# Replacing side chains in a minibinder against a sulfurtransferase

The surface that this binder covers, on a sulfurtransferase from Gammaproteobacteria, is a patchwork of helices and loops. It offers charged side chains, exposed backbone groups and stretches of aromatic and aliphatic residues. The binder is a 74-residue miniprotein with three helices.

Target sequence: MSNFPYSPKGWTPSRAREVAESQQLTLVADHWNIVEVLQGYFKTHDKTEVNRRELTDALEEKFHSKGGMKYLYQLLPKGPISQGCALAGINNPSGNVDLSFGSVV

Starting binder sequence: QKRLISRKEFEEAIDIYKEKFMAAYVAGDYKEAERLKKEFFKKLAEYGGGEEFKKYREEFIEDIKKFMKKFKKN

This is the structural model for those sequences.
């Protein structure tokens, strides 16, 4: 519970609480479990290359018994990957993709 | 000015639009959810056409439909 072995450099639970406050989130135990799942992704993956589909699959599997994606959106209403990555201190995949499909917006 | 994007980048853009749509839907902002869907389909059509475009469009529609059905049941 106090152990985040795969946290990125400079990340702390206090930093995550600051992010949660800025997003008007009230953190519960499962928010910390989400952080652990997302940070744990980098046990076996390159920290500079984030696969959004794989992160989503990991969260869905962890929380399947509690309702999967429905439950995840209840915890993180603005998006489990977007908000979850912000809490976990890892690159948000939506920040790395040009949503204009190759056009300058 | 357009640039080439990889299939991985394209599929990630699809997943990003799905998340934004679902978040707007959960917030009850159905006007924004519809705007995001229309924006995605417009951009998808601008980038490519034919069978590949149709496949990704239908996949997006099916995924958001399944999500909305589960959300409304409870």
């Amino acid at each position: 519970m106090s152990n985040f072995p795969y946290s990125p450099k400079g990340w702390t639970p206090s930093r995550a609480r600051e992010v949660a406050e800025s997003q008007q989130l009230t953190l519960v135990a499962d928010h910390w479990n989400i952080v652990e799942v997302l940070q744990g992704y980098f046990k076996t993956h390159d920290k500079t290359e984030v696969n959004r589909r794989e992160l989503t699959d990991a969260l869905e599997e962890k929380f399947h018994s509690k309702g999967g994606m429905k439950y995840l959106y209840q915890l993180l209403p603005k998006g489990p990957i977007s908000q979850g990555c912000a809490l976990a201190g890892i690159n948000n995949p939506s920040g790395n993709v040009d949503l204009s499909f190759g056009s300058v917006v | 000015q357009k640039r080439l994007i990889s299939r991985k980048e394209f599929e990630e853009a699809i997943d990003i639009y799905k998340e934004k749509f679902m978040a707007a839907y959960v917030a009850g902002d159905y006007k924004e959810a519809e705007r995001l869907k229309k924006e995605f389909f417009k951009k998808l059509a601008e980038y490519g056409g034919g069978e590949e475009f149709k496949k990704y469009r239908e996949e997006f529609i099916e995924d958001i439909k399944k999500f909305m059905k589960k959300f409304k049941k409870n």

All structures and changes in binding described here are computed, and none is confirmed by experiment. Each trial alters the running best, initially the starting binder, and is compared with it. Replacements are always in the binder.

## Trial 1: F71W

Phe71, in the binder's third helix, rests against the target's Lys70. What does a larger aromatic ring do here?

F71W is predicted to improve binding greatly, and it enters the running best. Trp71 keeps the target's Lys70 and also reaches its Tyr73 and Gln74. Elsewhere, the binder's Val26 meets the target's Pro77, and the backbone of the binder's Lys70 hydrogen-bonds to the target's own Lys70. The broad indole probably covers more of this helical surface and settles its neighbours against it.

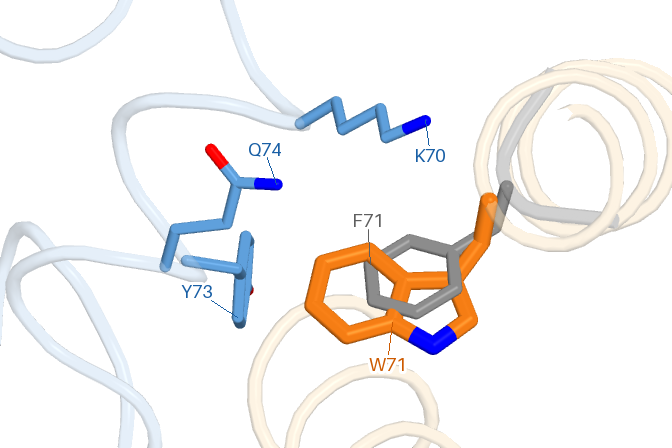
F71W beside the target's Lys70, Tyr73 and Gln74, with the old side chain gray, the new one orange and target residues blue. In every panel, a dashed line is a polar contact in that particular model; the discussion ignores those that don't recur across predictions.

## Trial 2: D15S

Asp15, in the first helix, forms a salt bridge with the target's Arg53. Can a neutral serine stand in for it?

Predicted binding stays about the same, and so Asp15 remains. Ser15 gives up the bridge but touches and hydrogen-bonds to the target's Arg52. One polar interaction may simply make up for the other.

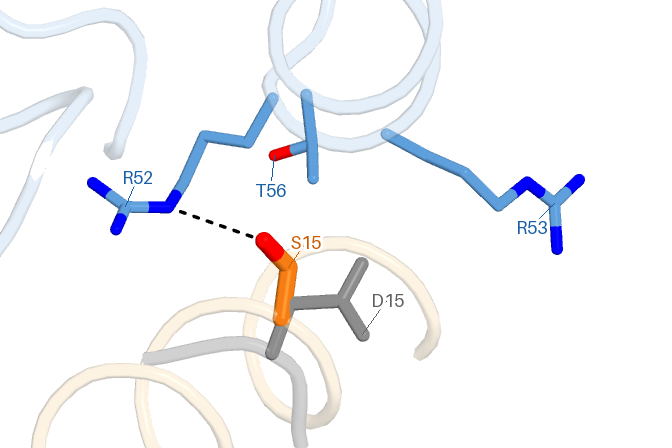
D15S near the target's Arg52, Arg53 and Thr56.

## Trial 3: I5Q + I16Q

The binder's Ile5, in the opening loop, leans on the target's Phe101, while Ile16 in the first helix meets the target's Arg52 and Ser94. What if both become polar?

The pair is expected neither to help nor to hurt, and is set aside. Gln5 has no lasting contact. Gln16 stays against Arg52 and hydrogen-bonds to the backbone of the target's Gly95, and the binder's Ala13 shifts from Phe101 to the target's Leu99. Gains may offset losses, though the two replacements cannot be judged separately.

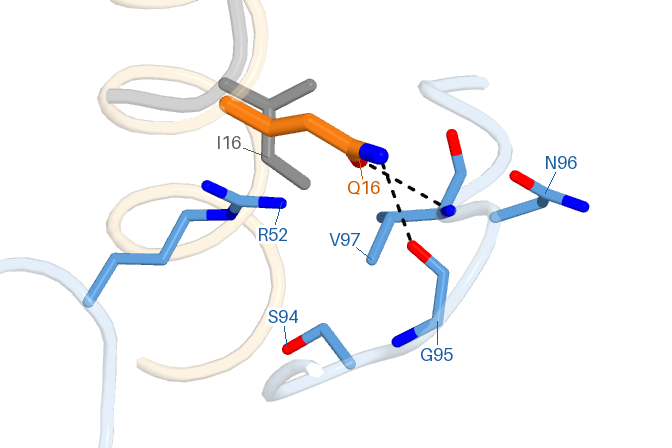
I16Q with the target's Arg52, Ser94 and Gly95.

## Trial 4: E19H

Glu19, in the binder's first helix, forms a salt bridge with the target's Arg52 and lies against its Gly79 and Pro80. It also hydrogen-bonds to the backbone of the target's Ile81 and Ser82, and to the Ser82 side chain. How does histidine fare in its place?

E19H is predicted to impair binding severely and is dropped. The variant cannot be placed reliably on the target, so its contacts are unknown. A carboxylate can pair with arginine while accepting hydrogen bonds from backbone amides, which a largely neutral ring is unlikely to match.

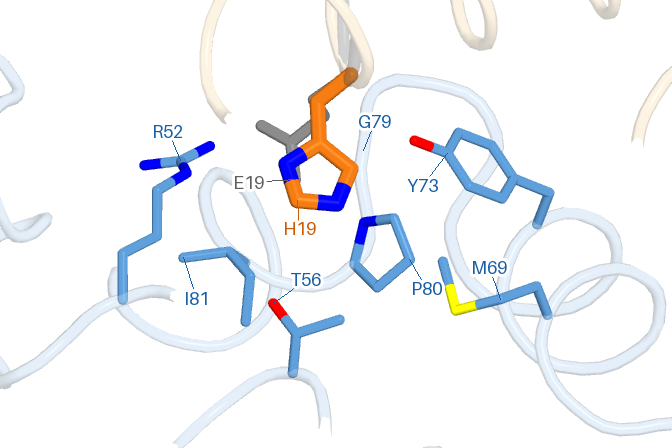
E19H, laid onto the earlier design's pose, with the target's Arg52, Gly79, Pro80 and Ile81.

## Trial 5: D15Y

What happens if the binder's Asp15, paired with the target's Arg53, becomes a bulky tyrosine?

No real change in binding is predicted, and the running best stands. Tyr15 spreads across the target's Arg52, Arg53 and Thr56. The binder's Lys18 is no longer close to the like charge of Arg53, but its Phe10 and Ala13 lose the target's Phe101. The position seems to accept very different side chains without rewarding them.

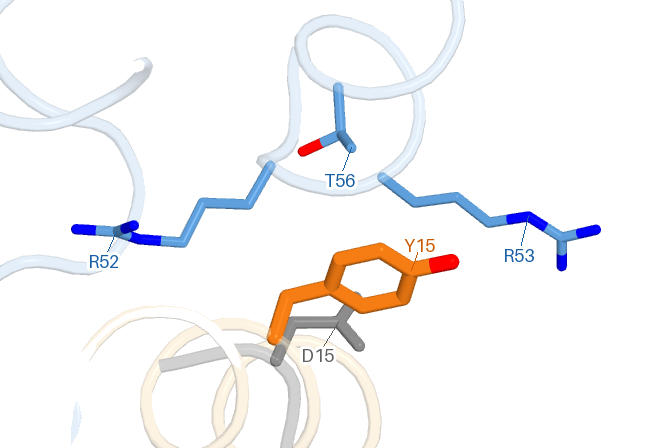
D15Y with the target's Arg52, Arg53 and Thr56.

## Trial 6: F67Y

Phe67, in the binder's third helix, sits against the target's Met69 and Tyr73. How much does an added hydroxyl matter?

It is expected to hurt badly, so Phe67 stays. Tyr67 keeps Met69 but loses Tyr73. The binder's Ala13 gains the target's Leu99, but its Val26 leaves the target's Pro77, its Lys43 leaves the target's Phe101, and the hydrogen bond between the two Lys70 residues disappears. The hydroxyl probably fits poorly in a snug, nonpolar spot and disturbs the packing around it.

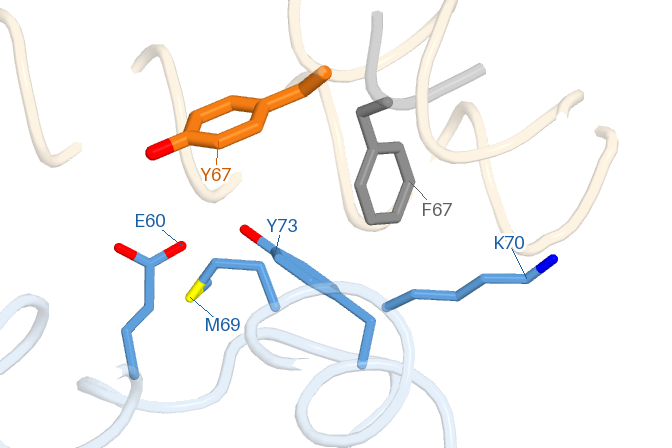
F67Y with the target's Met69, Lys70 and Tyr73.

## Trial 7: E19Q

The binder's Glu19 links the target's Arg52 with its Gly79 to Ser82 segment. Does glutamine, nearly identical in shape, serve as well?

A large loss of binding is predicted, and E19Q is discarded. No trustworthy bound arrangement emerges. Glutamine removes the charge and turns a hydrogen-bond acceptor into a donor, which suggests that this site needs the carboxylate itself.

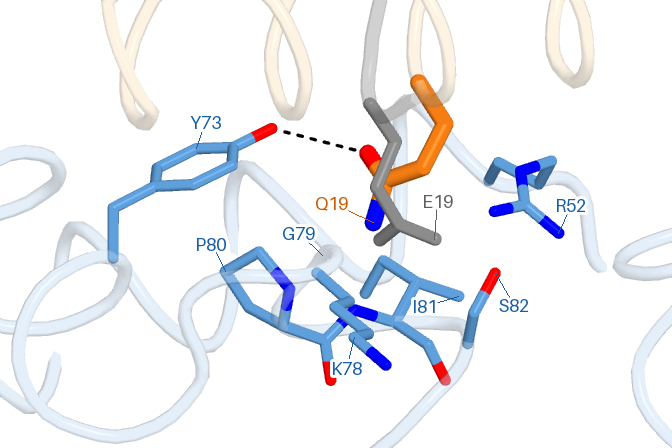
E19Q with the target's Arg52, Pro80, Ile81 and Ser82.

## Trial 8: K2Y

Lys2, in the binder's opening loop, only grazes the target's Gly102 and Ser103. What does an aromatic ring make of this position?

K2Y leaves predicted binding much as it was and is not kept. Tyr2 finds no stable partner, perhaps because the end of the chain is too mobile to hold a ring in place.

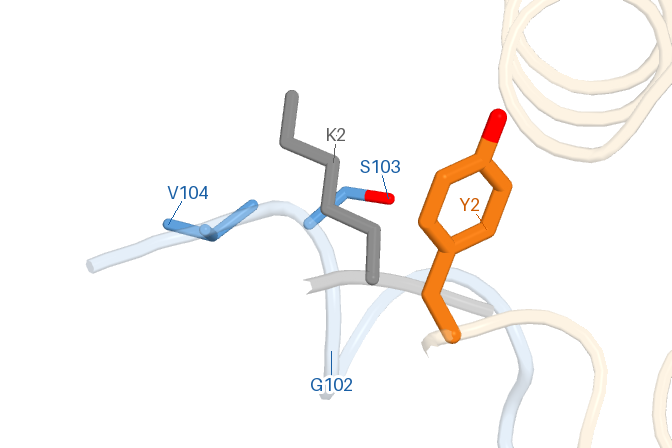
K2Y near the target's Gly102, Ser103 and Val104.

## Trial 9: I16H + W71Q

The binder's Ile16 touches the target's Arg52 and Ser94, and its Trp71 covers the target's Lys70, Tyr73 and Gln74. What follows when both become more polar?

Together they are predicted to impair binding sharply, and neither is kept. His16 retains both partners, whereas Gln71 holds only Lys70. The binder's Val26 loses the target's Pro77, although its Tyr47 gains the target's Gly102. Removing the indole is the likelier cause, since it undoes the contacts of trial 1, but His16 may contribute.

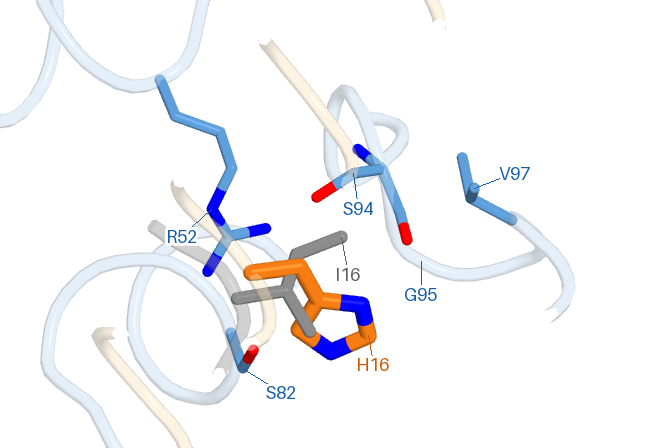
I16H with the target's Arg52, Ser94 and Val97.

## Trial 10: K2E

Does reversing the charge of the binder's Lys2, at the fringe of the target's Gly102 and Ser103, have an effect?

Binding is expected to be essentially unchanged, so Lys2 remains. Like tyrosine, Glu2 makes no persistent contact. Those nearby target residues are uncharged, which may explain the indifference.

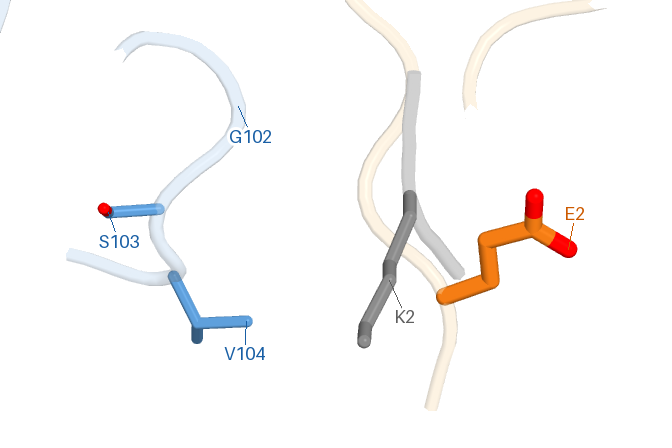
K2E near the target's Gly102, Ser103 and Val104.

## Trial 11: E11I

Glu11, in the binder's first helix, just brushes the target's Arg53. What comes of making it hydrophobic?

The prediction shows little difference, and E11I is not carried forward. Ile11 does not engage the target, and the glutamate probably contributed little. A salt bridge appears between the binder's Arg3 and the target's Asp98, with no evident overall benefit.

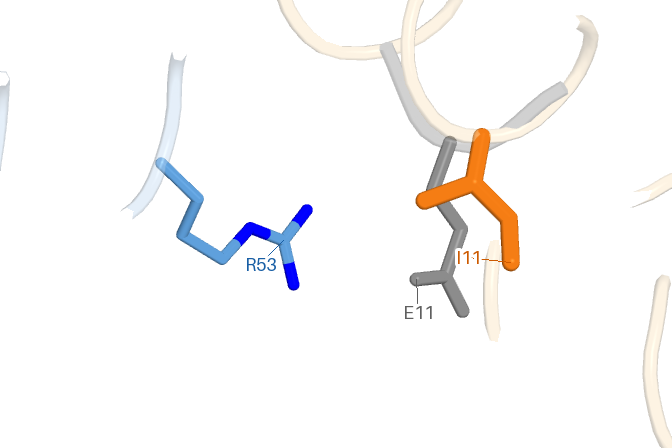
E11I near the target's Arg53.

## Trial 12: I16S + K20A

In the binder's first helix, Ile16 lies against the target's Arg52 and Ser94, and Lys20 skims the target's Leu99. What if both are shortened?

Predicted binding holds about level, leaving the running best as it is. Ser16 hardly reaches its partners and Ala20 has none. Meanwhile, the binder's Arg3 pairs with the target's Asp98 and makes a backbone hydrogen bond with the target's Ser103, and the binder's Leu4 meets the target's Val105. These gains may compensate, or the two long side chains may matter little.

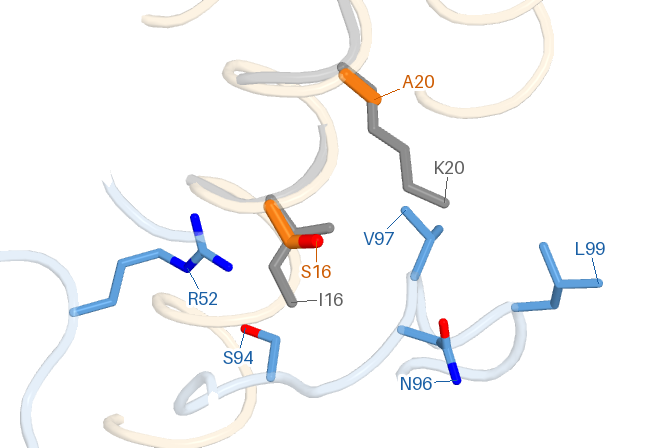
I16S + K20A with the target's Arg52, Ser94 and Leu99.

## Trial 13: A13Y + W71Q

Ala13, in the binder's first helix, touches the target's Phe101, while Trp71 spans the target's Lys70, Tyr73 and Gln74. How does adding a ring at one site and removing it at the other work out?

This combination is expected to hurt and is dropped. Tyr13 meets the target's Leu99 in place of Phe101. Gln71 scarcely reaches Lys70, and the binder's Val26 again loses the target's Pro77. W71Q is common to this trial and trial 9, which points to the lost tryptophan without clearing Tyr13.

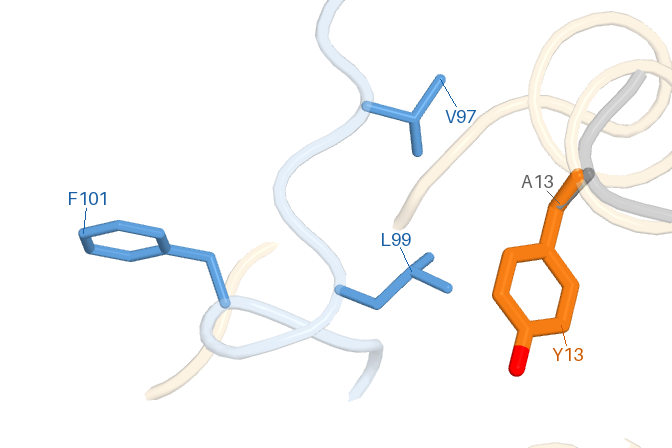
A13Y with the target's Val97, Leu99 and Phe101.

## Trial 14: I5M + E12D

The binder's Ile5 rests on the target's Phe101. Glu12, in the first helix, makes only glancing contact with the target's Val50, Asn51, Arg52 and Ser94. What do two conservative replacements do?

The pair is predicted to improve binding, and both join Trp71 in the running best. Met5 reaches the target's Leu99 as well as Phe101. Asp12 settles against Asn51, Arg52 and Ser94, hydrogen-bonding to Ser94 and to the Arg52 backbone. The binder's Lys8 also comes against the target's Glu49 and Asn51 and hydrogen-bonds to the Val50 backbone.

The shorter acid may hold its carboxylate at a better distance, and flexible methionine may follow the hydrophobic loop more closely. Neither is tried alone, so the credit cannot be divided.

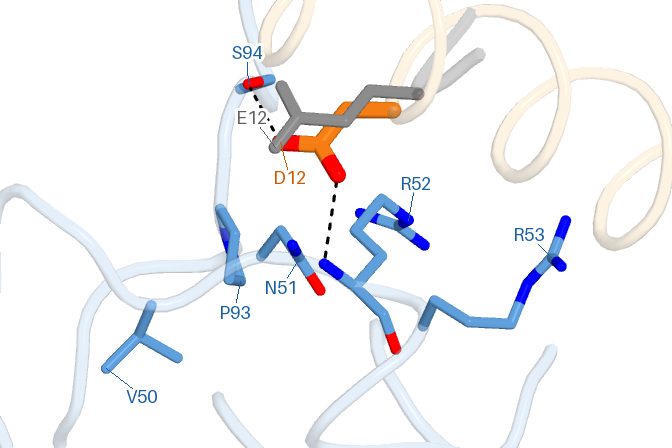
E12D with the target's Val50, Asn51, Arg52 and Ser94.

## Trial 15: F21H + Y47R

Phe21, in the binder's first helix, has no regular target partner, while Tyr47 in the second helix lies against the target's Phe101. What if both become more polar?

No appreciable shift in binding is predicted, and neither replacement is kept. His21 stays clear of the target and Arg47 still meets Phe101. Arginine's long chain and flat tip can plausibly cover a ring much as tyrosine does.

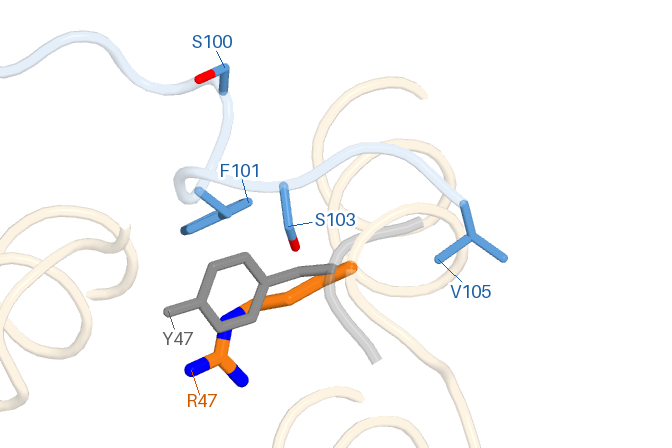
Y47R with the target's Ser100, Phe101 and Ser103.

## Trial 16: E46K

Glu46, in the binder's second helix, makes no sustained contact with the target. Does its charge matter from a distance?

E46K is expected to have little effect and is set aside. Lys46 is equally out of contact, so the target probably senses little of the reversal.

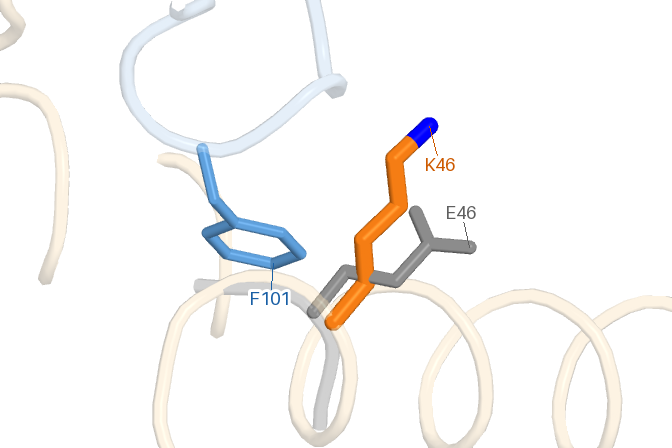
E46K with the target's Phe101.

## Trial 17: E11D + A13L

In the running best, Glu11 has no firm target contact and Ala13 only brushes the target's Leu99. What results from shortening the first and enlarging the second?

These replacements are predicted to impair binding, so both are discarded. Asp11 has no partner, and Leu13 merely grazes the target's Val97. The binder's Glu19 gains contact with the target's Ile81, but its Lys8 and Asp12 both lose the target's Asn51, and Lys8 also loses the target's Glu49. Leucine's bulk, or aspartate's weaker preference for helices, may shift this part of the first helix.

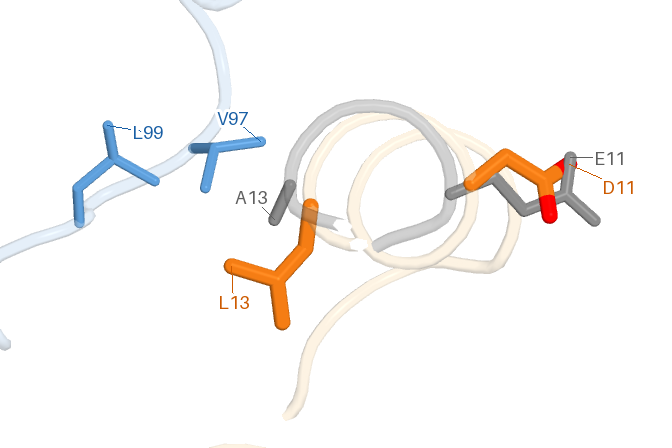
E11D + A13L with the target's Val97 and Leu99.

## Trial 18: D15S

With Met5 and Asp12 now present, the binder's Asp15 touches the target's Arg52 and bridges to its Arg53. Does serine behave differently in this setting?

Once again predicted binding scarcely moves, and Asp15 is retained. Ser15 touches and hydrogen-bonds to Arg52, and the binder's Lys18 is no longer near Arg53. The new bond and the reduced repulsion may balance the lost salt bridge.

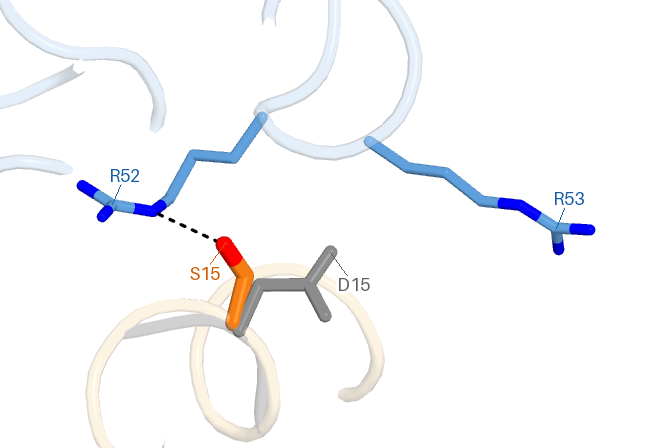
D15S with the target's Arg52 and Arg53.

## Trial 19: E19V

The binder's Glu19 still pairs with the target's Arg52 and hydrogen-bonds to its Ile81 and Ser82. What does a small hydrophobic residue do there?

E19V is expected to hurt severely and is not kept. The variant has no dependable position on the target. Valine's side chain offers neither charge nor hydrogen bonds, and like histidine and glutamine it probably leaves this polar site unsatisfied.

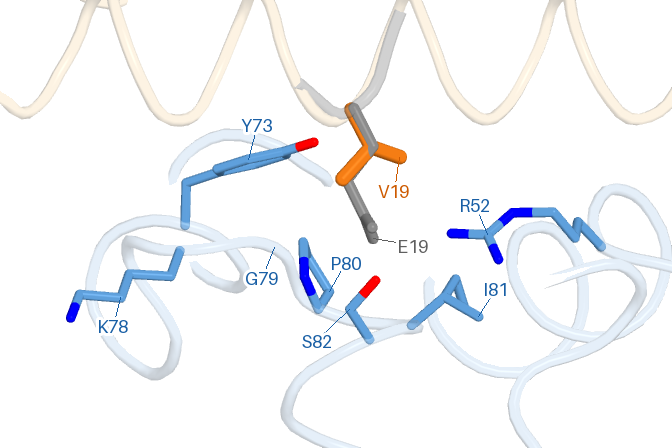
E19V, laid onto the earlier design's pose, with the target's Arg52, Pro80, Ile81 and Ser82.

## The resulting design

The overall best comes from trial 14 and carries I5M + E12D + F71W. It is predicted to bind far better than the starting binder, with a confidently modelled interface.

Final binder sequence: QKRLMSRKEFEDAIDIYKEKFMAAYVAGDYKEAERLKKEFFKKLAEYGGGEEFKKYREEFIEDIKKFMKKWKKN

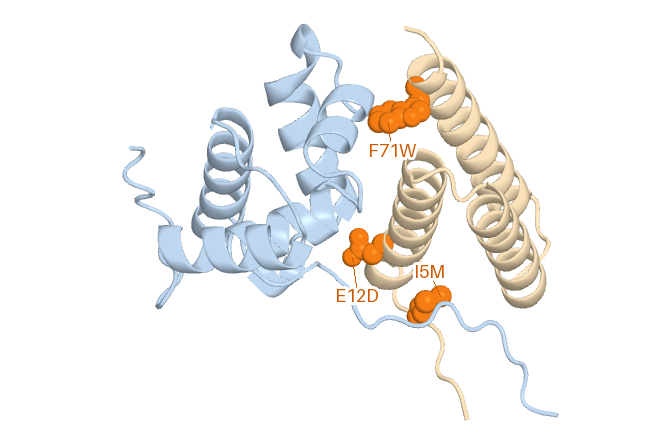
The whole final complex, with the target pale blue, the binder pale orange and the side chains that differ from the start shown as orange spheres.

## What this target wants from a binder

The predictions favor glutamate at binder position 19, where it can pair with the target's Arg52 and accept hydrogen bonds from its Ile81 and Ser82. They also favor aromatic cover around the target's Tyr73, with phenylalanine at binder position 67 and tryptophan at 71. Methionine at 5, against the target's Leu99 and Phe101, and aspartate at 12, between the target's Arg52 and Ser94, are favored as a pair.

Binder positions 2, 15 and 46 tolerate the replacements tried, and position 16 accepts glutamine or serine in some combinations. Even a salt bridge can be dispensable, as at position 15.

The predictions argue against losing the carboxylate at 19 or adding a hydroxyl to the ring at 67. Glutamine at 71 and bulky residues at 13 also appear only in designs predicted to bind less well, though each is tested only alongside another replacement.